Mutating a minibinder against a Clostridium CarD-like domain

The binder covered a surface made of an exposed strand, its neighboring loops and a helical patch, where hydrophobic side chains lay among lysines and arginines. The target was a CarD-like/TRCF RNAP-interacting domain-containing protein from Clostridium, possibly a single domain of it. All structures and binding outcomes described here were computational estimates, and none was measured.

Target sequence: MFKINDYVVYGSNGVCKVTDIEQVTLRNEELEYYILSPVYNEKMTIKTPVNNQKILMRELMTKAEIVNLLKEISKNETVEIEDSRRRVEEYKAIIRRGNAEELIKVINSIKLEKDEKISIGKKLNKTDEDIMISASKQLYQEMAIVLDIDVDEVQDYIKNNI

Starting binder, 70 residues: DDDSSDFREALEELRRFLALYDDSYRDAFKDQLDEIKKTGSLSVTFPVFDDDDDDDDDILFELEFNYNDD

Here is the predicted structure of the unmutated complex.
Amino acid sequence: MFKINDYVVYGSNGVCKVTDIEQVTLRNEELEYYILSPVYNEKMTIKTPVNNQKILMRELMTKAEIVNLLKEISKNETVEIEDSRRRVEEYKAIIRRGNAEELIKVINSIKLEKDEKISIGKKLNKTDEDIMISASKQLYQEMAIVLDIDVDEVQDYIKNNI
Amino acid sequence: DDDSSDFREALEELRRFLALYDDSYRDAFKDQLDEIKKTGSLSVTFPVFDDDDDDDDDILFELEFNYNDD
């Protein structure tokens, strides 16, 4: 259970701050909701039930966990699903889960597809491009906050530390 | 100027977020764009689509977008 002022990763929204916990009566039941404010999108407020976990809500990684994550990045692992429609649905599921190692696999898979498309004079489709943006944003924002660097510096940090 | 660029980027992020759950949310969002521009805010409720519950009225979460919170 998270407390007010905790920082959490909330699915594809990345790092959020718990700003309040509210009691709401719905159909004669009293429910608790987290009130979240995304760190990189202050115009947005999210209300989510404390007991509903269809969207992953987790603690931020530690610096030690990021060091281990850099090792996983260097393995170049991908999502191994041949059917492109099923693969896209798995990409979306990974983003909703918010697991950092799985996000790396999505990013690697789309980078490989992008390179293949470029080699035959084509471009990534809009869906894959949107997925890449969402997965990268989610992972790099968390790393930036934990490492206390700008998001724009995360890719250089990875390059210099693997 | 800067608010307009930030507004467009915030809407794109909201669109990408909605698309992760169901493309119908993205389509409904387009219909409400004029409301967002007039009022500066939008509230989107994501219902639970789990057929095991057999109740479409359940709420997965509610997202409130407030652009004019200067």

The binder's second strand paired with the target's backbone at K43, T45 and K47, while its first helix reached the helical patch around target I95 and I133. Each round mutated the baseline, the best binder so far, and was judged against it.

In round 1, incorporating R16T/N66D was predicted to reduce affinity sharply. Binder R16, in the first helix, had packed against target D130 and I133, and binder N66 had paired with the backbone of target K43. The variant had no reliable bound structure. Threonine is short and a poor helix former, a plausible cost, though the aspartate may have contributed.

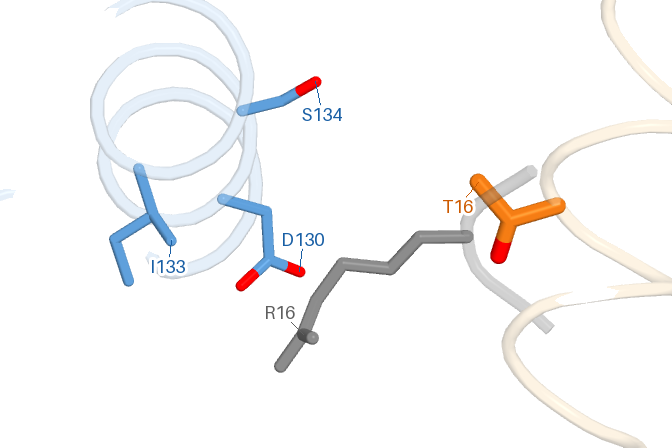
R16T beside target D130, I133 and S134, with the old side chain gray, the new one orange and target residues blue. In every panel, a dashed line is a polar contact in that particular model; the discussion ignores those that don't recur across predictions.

When L20R/F65K was introduced in round 2, the predicted complex was weaker. Binder L20 had rested on target K92 and I95, with a backbone hydrogen bond to R96, while binder F65 lay against target K43. No convincing placement emerged. Both mutations put a positive charge beside a target lysine, so repulsion and lost hydrophobic packing were likely causes.

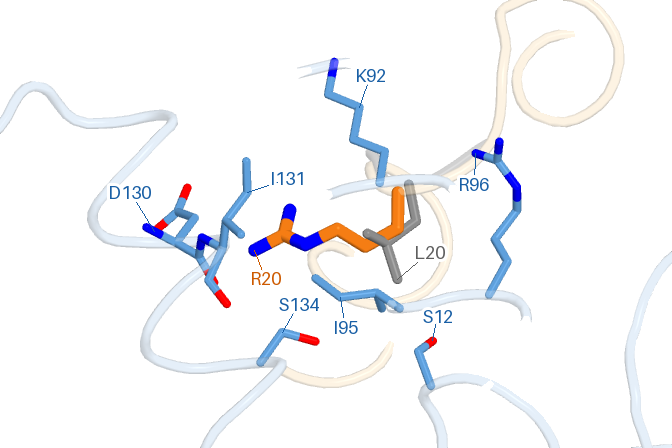
L20R among target K92, I95, R96 and D130.

Where D57E/L63V was made in round 3, predicted affinity was roughly preserved. The binder's loop residue D57 had formed a salt bridge with target R27, which the glutamate only grazed. On the strand, valine lost the leucine's packing on target M44 and merely brushed T45 and I46. A new salt bridge from binder E64 to target K47 may have compensated. The baseline was kept.

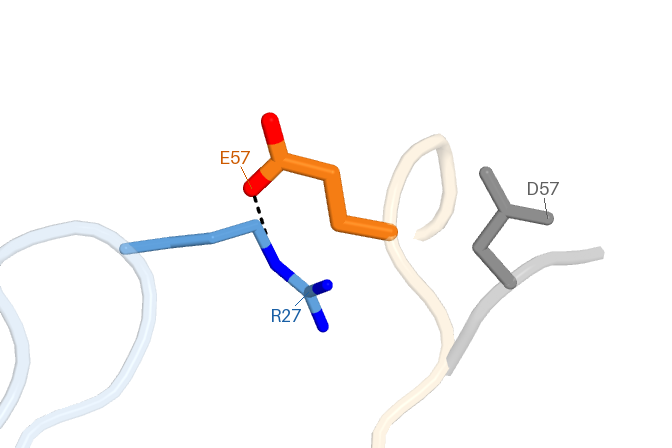
D57E next to target R27.

In round 4, modeling suggested that the binder lost much of its affinity upon R16E/D23E, and its position on the target became uncertain. Binder D23, in a loop, had made no lasting contact. Suspicion therefore fell on position 16, where an acid replaced the arginine lying against the target's acidic D130.

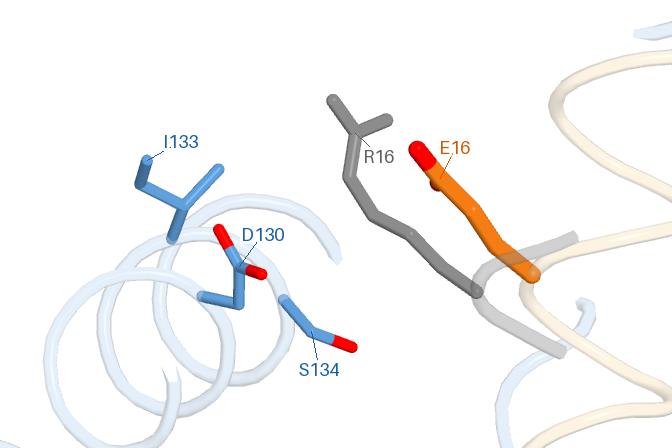
R16E facing target D130, I133 and S134.

The E13Q/Y21L variant of round 5 was essentially unchanged in predicted binding. Glutamine gave up the glutamate's salt bridge to target K137 and hydrogen bond to N41, bonding to target N13 instead. Leucine kept the tyrosine's contact with target I55 but not with R96. The binder shifted, bringing its F17 onto target I55 while its E62 lost backbone pairing with target K47. Gains and losses apparently balanced, and neither mutation was adopted.

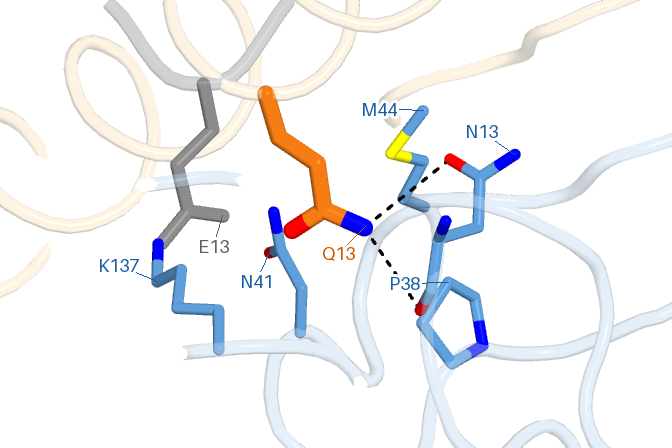
E13Q near target N13, N41 and K137.

Incorporating R16D/N66P in round 6 was expected to reduce affinity, and left no dependable binding geometry. Aspartate brought a short, negative side chain to the site beside target D130. Proline lacks an amide hydrogen and distorts strands, so it could have disrupted the pairing between binder position 66 and target K43. Either might explain the decline.

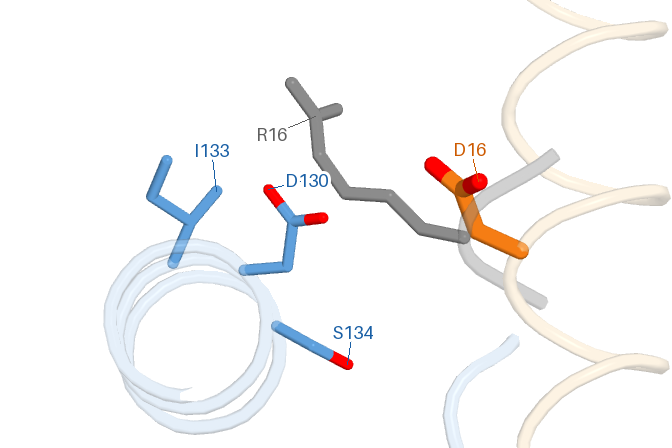
R16D beside target D130, I133 and S134.

When Y21L/E62M was introduced in round 7, the modeled complex was about as tight as before. Leucine again touched target I55 without reaching R96. Methionine barely met target K47, whose backbone had paired with binder E62. Binder F17 gained packing on target Y10 and I55, perhaps offsetting the loop's lost salt bridges to target R27 and K54. The baseline stood.

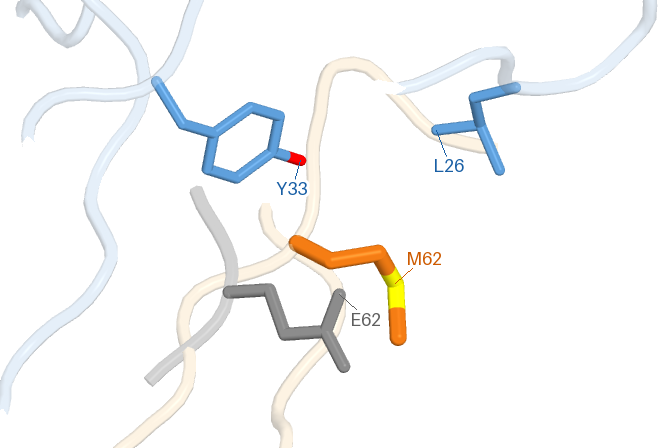
E62M near target L26 and Y33, with the old binder laid onto the new pose.

Where R16E/L20G was made in round 8, predicted affinity fell steeply and no bound arrangement could be trusted. These positions, a helical turn apart, had together covered target D130, I133, K92 and I95. Glycine removes the leucine's packing surface and loosens helices, which probably compounded the charge reversal at position 16.

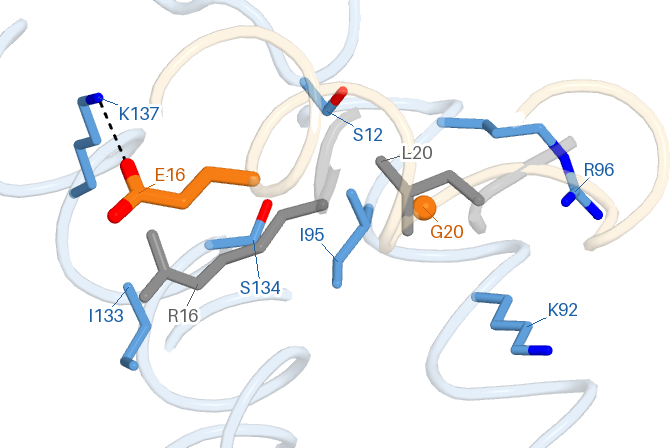
R16E/L20G opposite target K92, I95, R96 and I133.

Modeling in round 9 suggested that the binder lost substantial affinity upon R16N/D50Y, again without settling on the target. Tyrosine could not replace the salt bridge between binder D50 and target K54. Asparagine is neutral but short, hinting that repulsion from target D130 was not the only hazard at position 16.

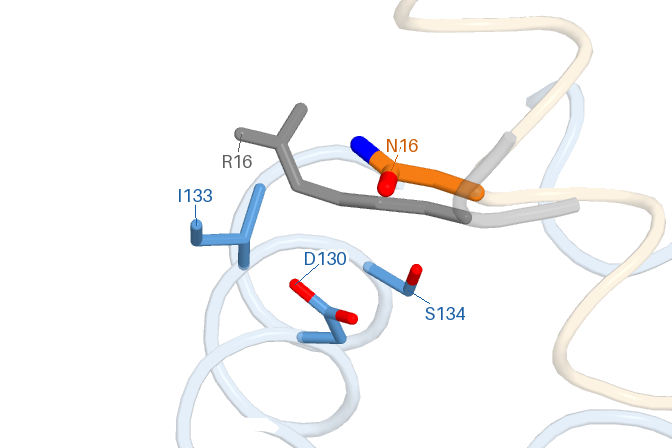
R16N beside target D130, I133 and S134.

Predicted binding was impaired for the A10S/R16K variant of round 10, whose placement was also uncertain. Binder A10 had only skimmed target N41, and serine is less favorable in a helix. Lysine kept the positive charge but lacked arginine's broad, flat guanidinium group. Shape may thus have mattered against target D130 and I133, although the serine's effect could not be separated.

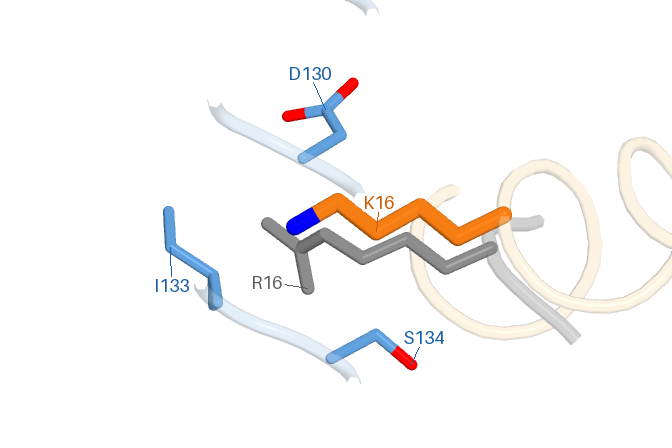
R16K against target D130, I133 and S134.

In round 11, incorporating A10M/L14K was predicted to reduce affinity. Binder A10 had scarcely touched target N41 and binder L14 had no persistent target contact, while the variant gave no credible complex, so contacts did not explain the loss. Methionine may have crowded the interface, or lysine may have unsettled the binder's own packing.

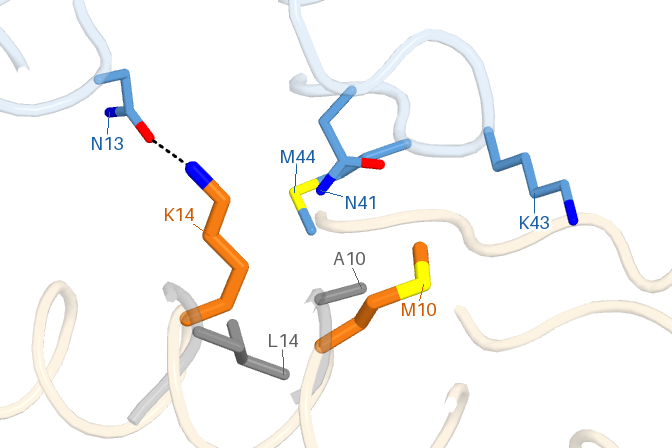
A10M/L14K near target N13, N41, K43 and M44.

When R16E/F61L was introduced in round 12, the computed complex was much weaker and poorly defined. Binder F61, on the pairing strand, had packed against target T48 and I55, and leucine offers less surface than that ring. However, R16E had already accompanied large losses with other partners, so little could be concluded about F61L.

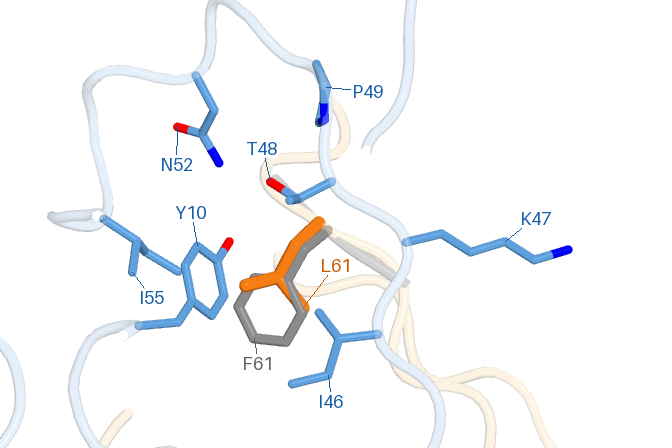
F61L among target Y10, T48, P49 and I55.

Where P47I/E62I was made in round 13, predicted affinity climbed steeply, and this variant became the baseline. Binder I62 kept the backbone pairing with target K47 and added packing on target L26 and Y33. Isoleucine favors strands and suits such nonpolar neighbors. Binder position 47 made no steady target contact before or after, but removing its proline may have regularized the first strand. Nearby, binder F49 came to rest on target R27, binder I59 met target L26, and binder E64 formed a salt bridge with target K47. Neither mutation could be credited alone.

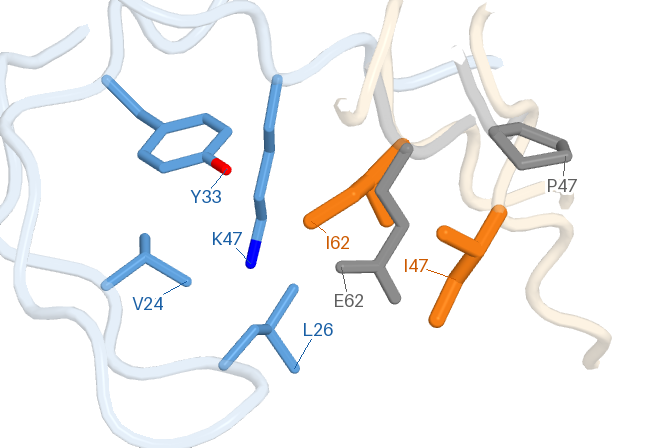
P47I/E62I with target V24, L26, Y33 and K47.

In round 14, modeling suggested that this new baseline lost considerable affinity upon F61Y/I62V. Tyrosine kept the contact with target I55, added T48 and P49, and hydrogen-bonded to N52. Valine, one carbon smaller than isoleucine, still paired with target K47 and packed against it, but no longer covered L26 and Y33. Binder F49 and I59 also left target R27 and L26, respectively. The tyrosine's extra contacts apparently could not pay for the packing lost around it.

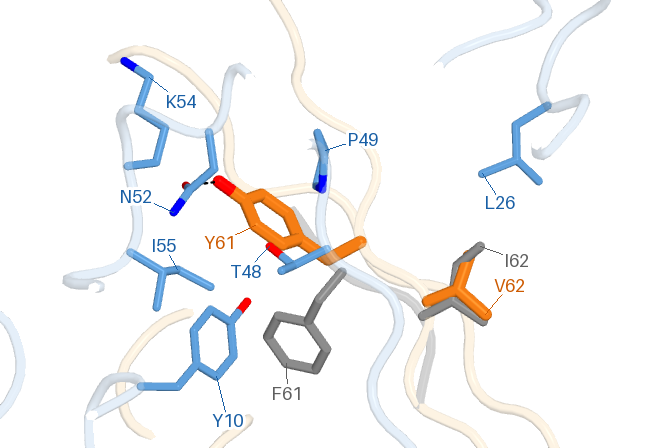
F61Y/I62V among target L26, T48, P49, N52 and I55.

The F17Y/Y67F variant of round 15 was severely impaired in predicted binding. Binder Y17 packed on target S12 as well as N13, which the phenylalanine had already touched. At the end of the strand, F67 largely lost the tyrosine's packing on target K43, and binder E9 lost a salt bridge to target K137. These modest changes did not fully explain so large a drop, though burying a hydroxyl at position 17 could have been costly.

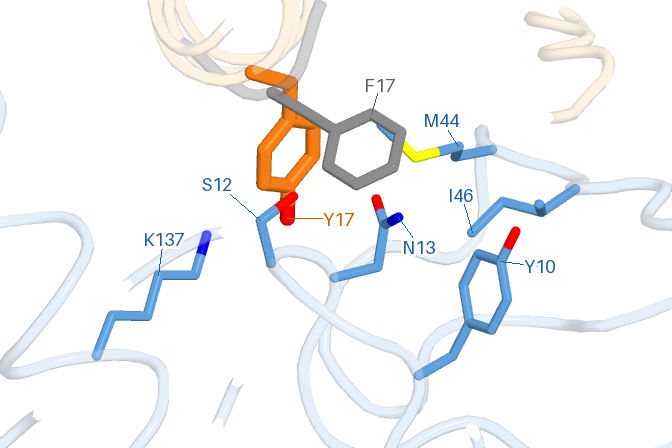
F17Y near target Y10, S12, N13 and M44.

Incorporating F61L/I62M in round 16 was predicted to reduce affinity greatly. Leucine still contacted target I55, and methionine paired with and packed on target K47, but the contacts with target L26 and Y33 disappeared. As in round 14, replacing isoleucine coincided with losing that patch, suggesting that hydrophobicity alone was insufficient. Both rounds also changed binder F61, however, so the blame could not be divided.

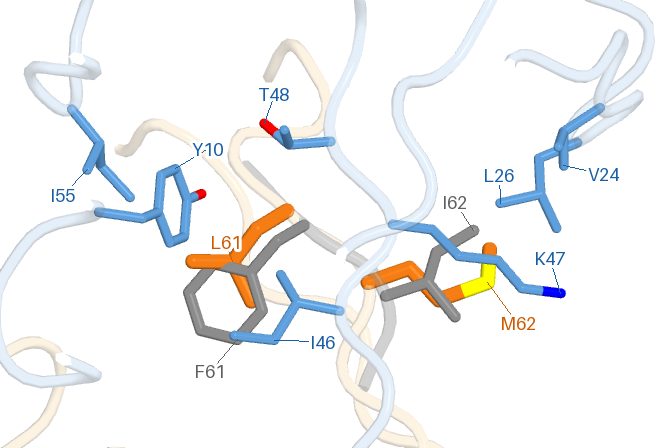
F61L/I62M beside target Y10, L26, K47 and I55.

When L14A/F49Y was introduced in round 17, the predicted complex was tighter, and both mutations were carried forward. Tyrosine packed on target R27 as phenylalanine had, an aromatic ring being a good partner for arginine. Binder A14 lightly touched target M44, where leucine had made no steady contact. Binder A10 gained a backbone hydrogen bond to target N41 and packing on K43. The smaller residue at position 14 may have let the helix settle closer, though the tyrosine could also have helped.

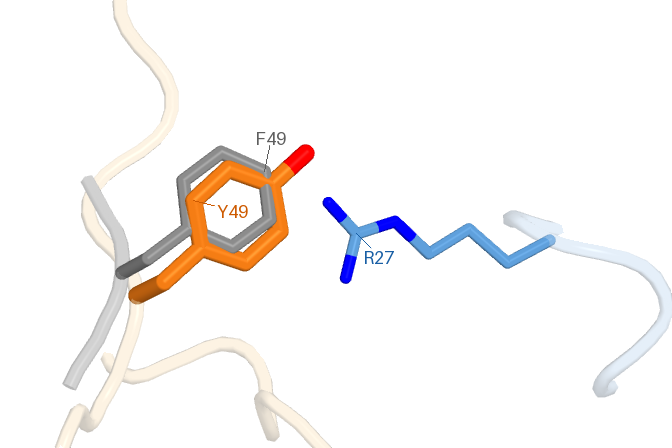
F49Y against target R27.

The best design overall therefore carried L14A/P47I/F49Y/E62I. It was predicted to bind far better than the starting binder, with a confidently modeled interface.

Final binder: DDDSSDFREALEEARRFLALYDDSYRDAFKDQLDEIKKTGSLSVTFIVYDDDDDDDDDILFILEFNYNDD

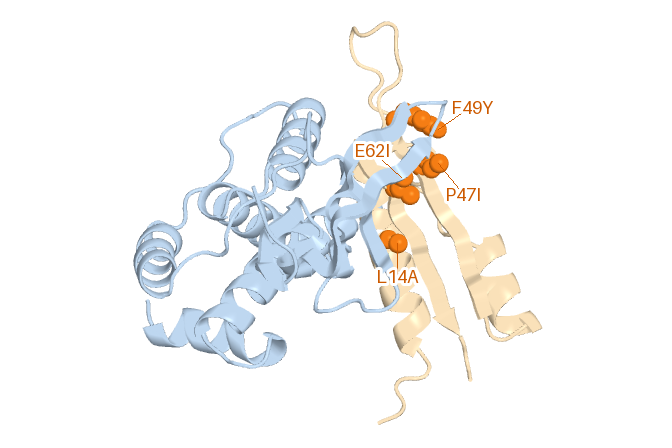
The whole final complex, with the target pale blue, the binder pale orange and side chains that differ from the start as orange spheres.

For this target, the predictions favored a binder strand paired through positions 62, 64 and 66 with target K47, T45 and K43. The largest gain came with isoleucine at binder position 62 and in place of proline at 47. Binder I62 packed on target K47 in the final model, where its earlier contacts with L26 and Y33 were no longer evident and binder I59 covered L26. Aromatic side chains suited binder position 49 against target R27, position 61 against I55, and positions 65 and 67 against K43. Acidic binder residues met the surrounding target lysines: D6 with K43, E9 with K137, D50 and D52 with K54, and E64 with K47.

On the binder's helix, the predictions favored arginine at 16 against target D130 and I133, leucine at 20 against K92 and I95, phenylalanine at 17 by Y10 and N13, and alanines at 10 and 14. Position 21 tolerated leucine. Every variant replacing R16 fared worse, whatever the substitute. Other changes disfavored by the models included new positive charges beside target lysines, glycine in the helix, proline in the pairing strand, and even conservative swaps at F61 and I62 together, although each of these lessons rested on paired mutations.